Target, an HRDC domain-containing protein: MKCKVFRLRVDGEYQAEDEEHLNQFLEAVKVHQVHSAFVGAELNYWSVLIYYDEIVQEPVKDSINSALTSEIPLNSMQKKLFDILIKWRDTQAEYENLPAYVVCYNQWIREIVTMPVKTLEDFKKIKGFGERRIKKYGEQILKIMEVYQKIS

Starting design, an 89-residue minibinder: DKELEKLLKELIKELKERLKELNGENFSPKEIAKFYFETTIDFMAANTVAKFLMPKNDKKEQKKLKKLMKKAEKEWKAIIKKIKKLRKQ

Structure prediction before any mutation:
Amino acid sequence: MKCKVFRLRVDGEYQAEDEEHLNQFLEAVKVHQVHSAFVGAELNYWSVLIYYDEIVQEPVKDSINSALTSEIPLNSMQKKLFDILIKWRDTQAEYENLPAYVVCYNQWIREIVTMPVKTLEDFKKIKGFGERRIKKYGEQILKIMEVYQKIS
Amino acid sequence: DKELEKLLKELIKELKERLKELNGENFSPKEIAKFYFETTIDFMAANTVAKFLMPKNDKKEQKKLKKLMKKAEKEWKAIIKKIKKLRKQ
């Protein structure tokens, strides 16, 4: 059982952003309880306390570590790119205050580097990597891969 | 790494050119948002790769690359500050 606090600012421009951030979190965890309180005066926002459990099960469909085939090792370039994207993913999750798998599962990063993903449309070939993640992270992932390939 | 140094110098040059464009033209709110998005993606991607590929055994090269990264960040922040000003108009 874990807990996390969100702020939902009651300003039209920020409210939509804060709601989307909260919804992304709610979709990725098992919620047990929600408590909210309105905070007024200089700042108008809802303080939302959520008690939850992380969803421990990764998508097992097409997972290399759960498949009948042996692990396929990444070549040197793929391994370095995988490590770069893991660092990116962990940093992004920290900035957004989200569990790491909400941003991107390790197995999806493995698929990204081995396919390899070259276009936004290629992300659709990764089962479970939905339109929300493509819109939010797709261009950033592609740019990191492009930059790495350019200097490697 | 010389390729990493080249990457960072090219980024700094590109960011300076983008700042000049922002100072010289009228932009719609949609164009300003696109400018912000593309510039931030370019900076963050380069910064991420540079931090990962930072040479561990060459303190002289580390210092040079960190200086370039700081300069790129300064240019990026200047663009973001200009965008915030344009959005208030």

The site is a helical surface of the target. Its hydrophobic residues, Ile84, Trp88, Ile144, Val147, Tyr148 and Ile151, are accompanied by the polar Lys80, Asp83, Lys87, Glu139, Gln140, Lys143 and Lys150. The binder starts with its second helix lying along this surface, from Ile41 to Leu53, with Asp42 forming a salt bridge to target Lys143. From the first helix, Leu7 rests on target Val147 and Ile151.

All structures and effects described here are computed, and none has been confirmed by experiment.

## Step 1: Glu3→Tyr

The predicted effect of Glu3→Tyr, in the binder's first helix, is negative. The glutamate only grazes target Ile151, and with tyrosine the complex has no reliable pose. An aromatic ring may be awkward at this edge, though no contacts are available to show why. The starting design stays.

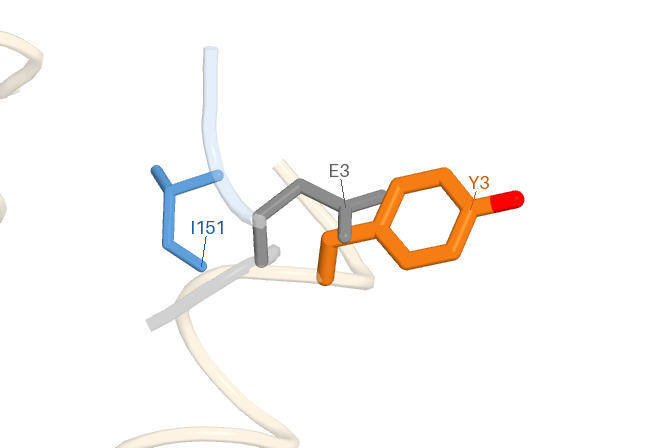
Glu3→Tyr beside target Ile151, with the old side chain gray, the new one orange and target residues blue. Each close-up shows one of several predicted models, with close polar atoms joined by dashes; only those that persist from model to model count as bonds in the text.

## Step 2: Glu3→Gln

With Glu3→Gln, predicted affinity is much higher. Glutamine settles against target Ile151, which glutamate hardly reaches. The two side chains are nearly the same size, so the likely benefit is losing a negative charge beside a hydrophobic residue without adding bulk. The mutation is carried forward.

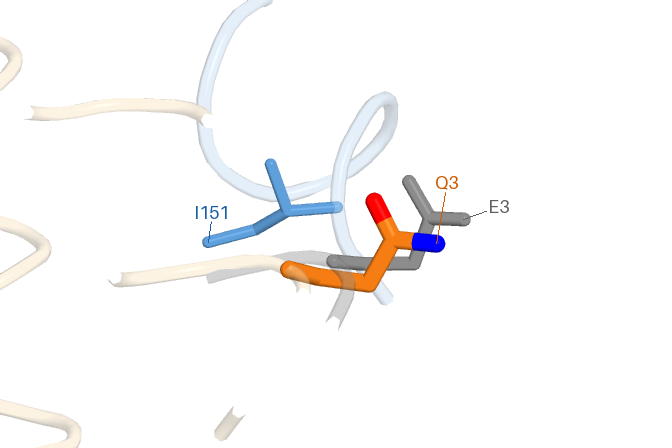
Glu3→Gln and target Ile151.

## Step 3: Leu4→Trp, Ile41→Glu and Phe52→Leu

The design combining Leu4→Trp, Ile41→Glu and Phe52→Leu is predicted to bind far more weakly than the best design so far. Beforehand, Leu4 brushes target Ile151, Ile41 lies against target Glu139, Gln140 and Lys143, and Phe52 covers target Asp83, Ile84 and Lys87. Afterward, the binder cannot be placed with confidence. This step alone cannot apportion the loss, and none of the mutations is kept.

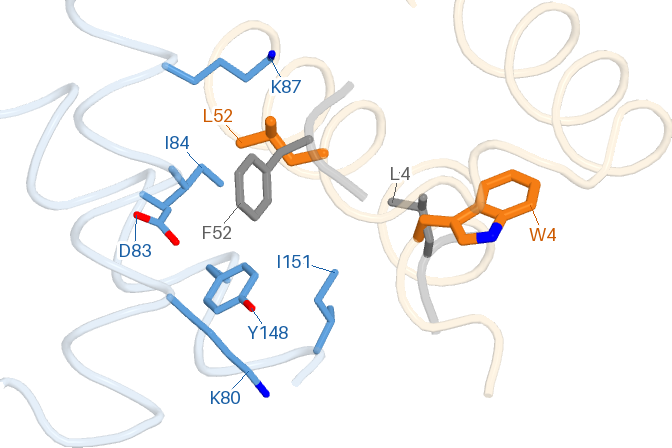
Phe52→Leu and Leu4→Trp laid onto the earlier pose, with target Lys80, Asp83, Ile84, Lys87, Tyr148 and Ile151.

## Step 4: Phe52→Leu

On its own, Phe52→Leu has a strongly negative predicted effect. The ring's packing against target Asp83, Ile84 and Lys87 gives way to an uncertain pose, even though leucine is also hydrophobic. This mutation could account for the previous loss by itself, which leaves Trp4 and Glu41 unjudged. Phe52 stays.

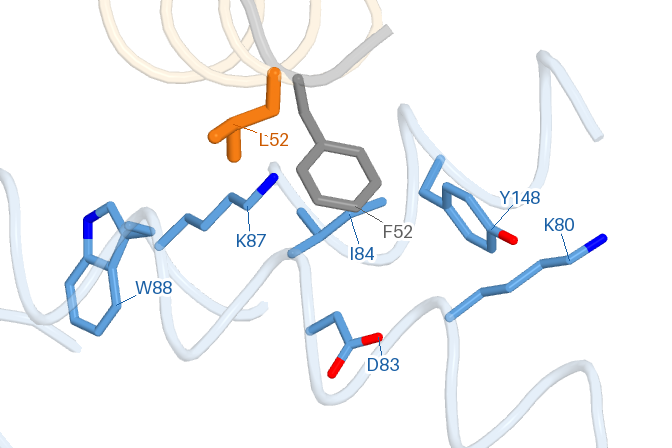
Phe52→Leu among target Lys80, Asp83, Ile84, Lys87, Trp88 and Tyr148.

## Step 5: Leu53→Ala

Predicted affinity is much lower with Leu53→Ala. In the second helix, the leucine sits on target Tyr148 and Ile151, while the alanine variant has no dependable pose. A methyl group probably cannot cover the hydrophobic surface that leucine buries. Leu53 is retained.

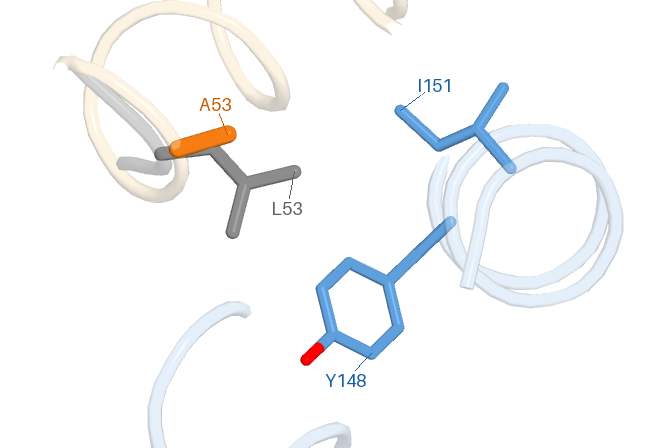
Leu53→Ala overlaid on the earlier pose, next to target Tyr148 and Ile151.

## Step 6: Phe52→Val

The Phe52→Val design is predicted to bind far more tightly. Valine meets the same target residues as the ring: Asp83, Ile84 and Lys87. Elsewhere, binder Met44 gains packing on target Trp88 and Gln140, and binder Leu4 on target Ile151. Binder Val49 loses target Tyr148, and binder Leu53 loses target Ile151.

These changes suggest that the helix seats differently over a compact side chain. Size alone is no explanation, since leucine is also smaller than phenylalanine, so valine's branching close to the backbone may matter. This becomes the best design so far.

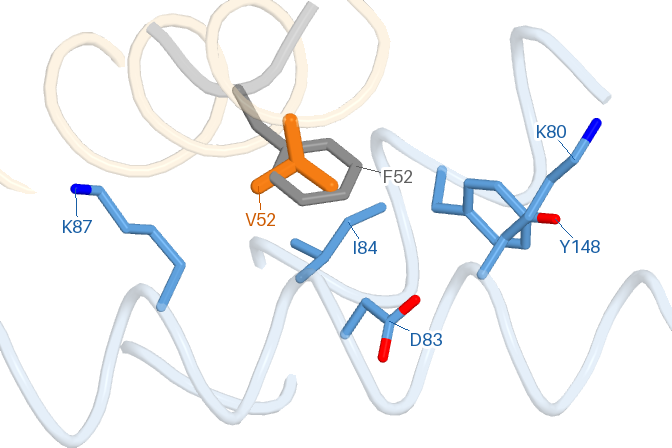
Phe52→Val with target Lys80, Asp83, Ile84, Lys87 and Tyr148.

## Step 7: Gln3→Ala, Leu7→Val and Phe37→Arg

Together, Gln3→Ala, Leu7→Val and Phe37→Arg have a positive predicted effect. Ala3 preserves the contact with target Ile151. Val7 leaves target Val147 and Ile151 and rests on target Lys150. In the second helix, Arg37 forms a salt bridge with target Glu139, where phenylalanine only packed. A positive charge is a natural partner for that carboxylate, but the gain cannot be assigned to any one mutation. All three are carried forward.

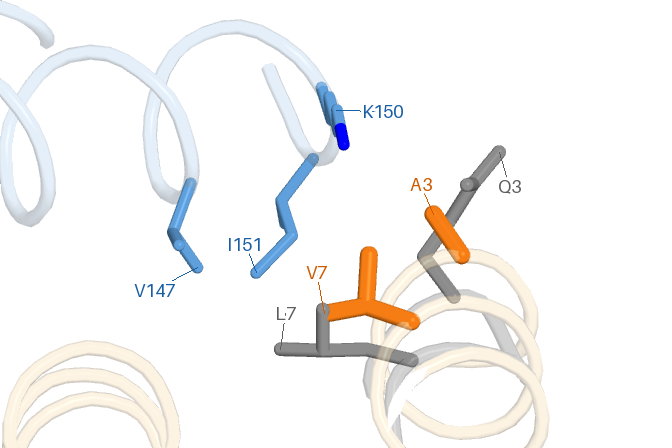
Leu7→Val and Gln3→Ala near target Val147, Lys150 and Ile151.

## Step 8: Ala45→Leu

Ala45→Leu makes predicted affinity much lower. The alanine, in the middle of the binding helix, fits against target Lys143 and Ile144, and no credible pose emerges with leucine. The helices probably approach too closely here to admit a longer side chain. Ala45 remains.

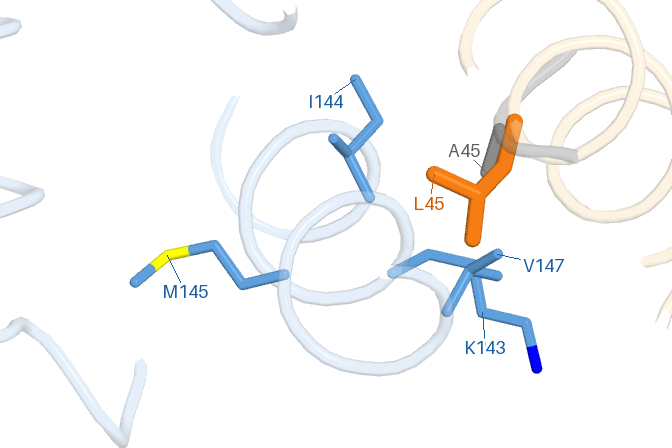
Ala45→Leu placed on the earlier pose, with target Lys143, Ile144, Met145 and Val147.

## Step 9: Ala46→Val

The predicted effect of Ala46→Val is about neutral. Valine turns a glancing contact with target Val147 into real packing, while binder Leu53 loses contact with target Lys80. There seems to be room for a little more hydrophobic bulk here, but no net reward. The mutation is not adopted.

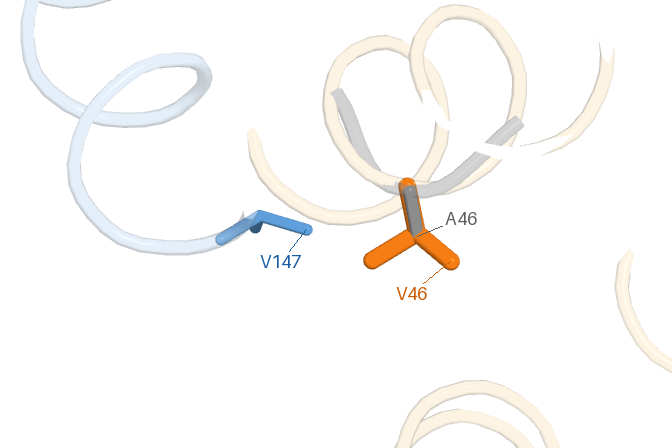
Ala46→Val beside target Val147.

## Step 10: Val49→Tyr

With Val49→Tyr, the design is predicted to bind much more weakly. Valine sits on target Ile84 and Val147. Tyrosine keeps those partners, reaches target Ile144, Tyr148 and Ile151, and hydrogen-bonds to the backbone of Ile144 and Tyr148.

The pose shifts, however. Binder Met44 leaves target Trp88 and Ile144 for Thr91 and Gln92, binder Phe43 meets target Tyr95, and binder Asp42 stops packing on target Lys143. The ring apparently earns its contacts by displacing the rest of the helix. Val49 stays.

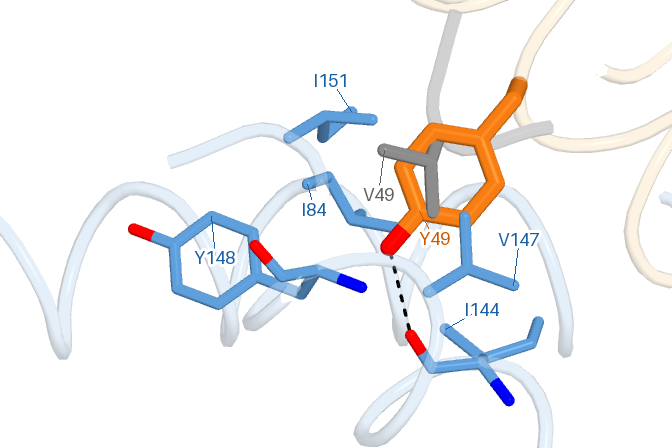
Val49→Tyr among target Ile84, Ile144, Val147, Tyr148 and Ile151.

## Step 11: Val52→Ala

Predicted affinity is lower for Val52→Ala. Alanine holds on to target Ile84 but no longer reaches Asp83 or Lys87. Binder Thr48 also loses target Lys87 and Trp88, and binder Asp42 its packing on target Lys143. Alanine seems too small to fill the space that valine occupies, and Val52 is kept.

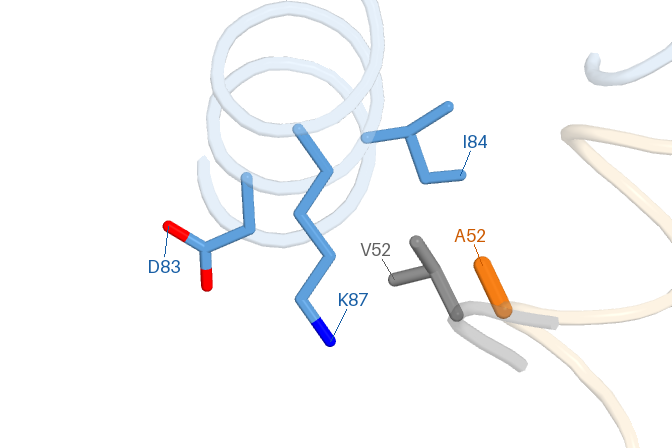
Val52→Ala with target Asp83, Ile84 and Lys87.

## Step 12: Ala3→Gly

Ala3→Gly leaves predicted affinity essentially unchanged. Without the methyl group, the residue only skims target Ile151, so this packing appears to contribute little. That fits the idea that the gain in step 2 comes from removing glutamate. The best design so far keeps Ala3.

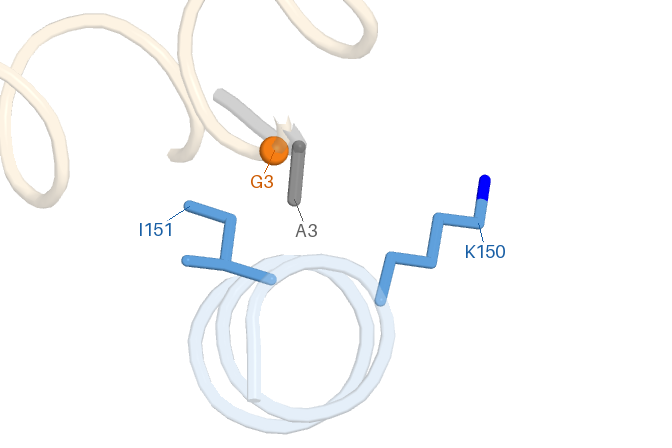
Ala3→Gly near target Lys150 and Ile151.

## Step 13: Ala3→Lys

The Ala3→Lys design is predicted to bind about as tightly as the best design so far. Lysine packs against target Ile151 as alanine does, while binder Ile41 loses contact with target Glu139. This edge seems to accept a long, flexible, positive side chain without benefiting from it. Ala3 again stays.

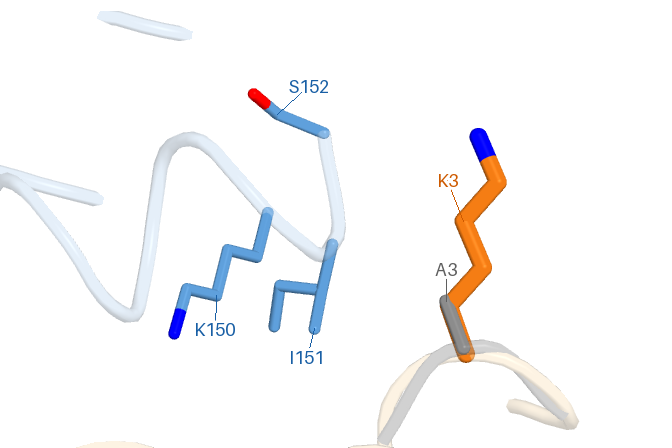
Ala3→Lys alongside target Lys150, Ile151 and Ser152.

## Step 14: Leu53→Tyr

For Leu53→Tyr, the predicted effect is negative. Leucine now lies against target Lys80, Ile84 and Tyr148, and tyrosine trades Ile84 for Ile151. Binder Val49 also gains target Ile151, while binder Asp42 loses its packing on target Lys143. Given the earlier alanine result, this position seems to need hydrophobic bulk, with leucine fitting better than a flat ring. The mutation is dropped.

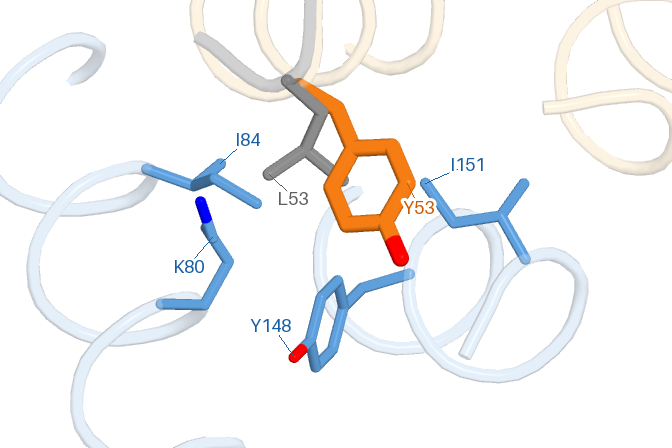
Leu53→Tyr with target Lys80, Ile84, Tyr148 and Ile151.

## Step 15: Ala45→Trp

Ala45→Trp has a strongly negative predicted effect. Alanine's close fit against target Lys143 and Ile144 is replaced by a pose too uncertain to interpret. As with leucine, lack of room is the likely cause, and Ala45 is retained.

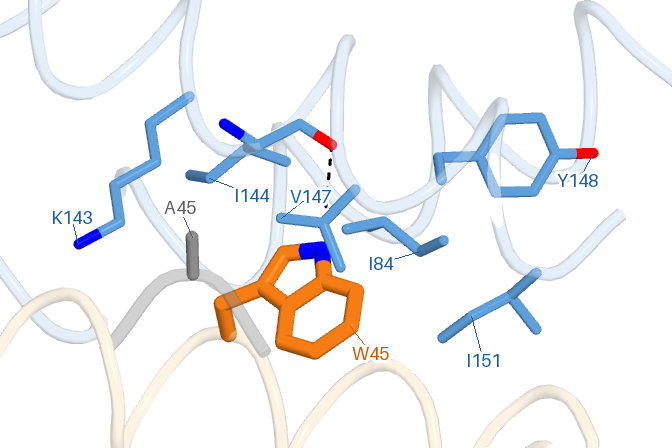
Ala45→Trp superposed on the earlier pose, with target Ile84, Lys143, Ile144, Val147, Tyr148 and Ile151.

## The final design

The best design overall comes from step 7: DKALEKVLKELIKELKERLKELNGENFSPKEIAKFYRETTIDFMAANTVAKVLMPKNDKKEQKKLKKLMKKAEKEWKAIIKKIKKLRKQ

It differs from the start by Glu3→Ala, Leu7→Val, Phe37→Arg and Phe52→Val. Its modelled interface is confident, and it is predicted to bind far more tightly than the starting design.

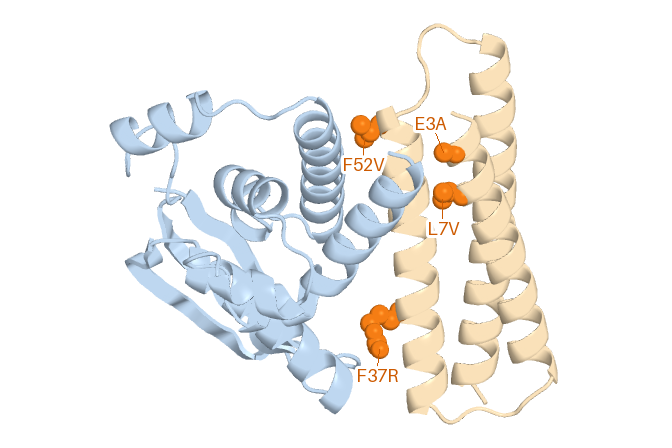
The final complex, with the target pale blue, the binder pale orange and side chains that differ from the start as orange spheres.

## What this target wants

The predictions favor a closely seated second helix with small to medium aliphatic side chains. On the binder, that means alanine at 45 against target Lys143 and Ile144, valine at 49 against Ile84 and Val147, valine at 52 against Asp83, Ile84 and Lys87, and leucine at 53 against Lys80, Ile84 and Tyr148. Binder Met44 and Thr48 extend the modelled interface over target Trp88, though neither is varied here.

At the polar end, the favored design pairs binder Arg37 with target Glu139 and binder Asp42 with target Lys143, but neither salt bridge is tested alone. Binder position 46 accepts alanine or valine, and position 3 accepts glutamine, alanine, glycine or lysine.

The predictions argue against glutamate or tyrosine at 3, leucine or tryptophan at 45, tyrosine at 49, and alanine or tyrosine at 53. At 52, phenylalanine, leucine and alanine all fall short of valine. Extra contacts from a bulky side chain appear to be a poor trade when they unseat the helix.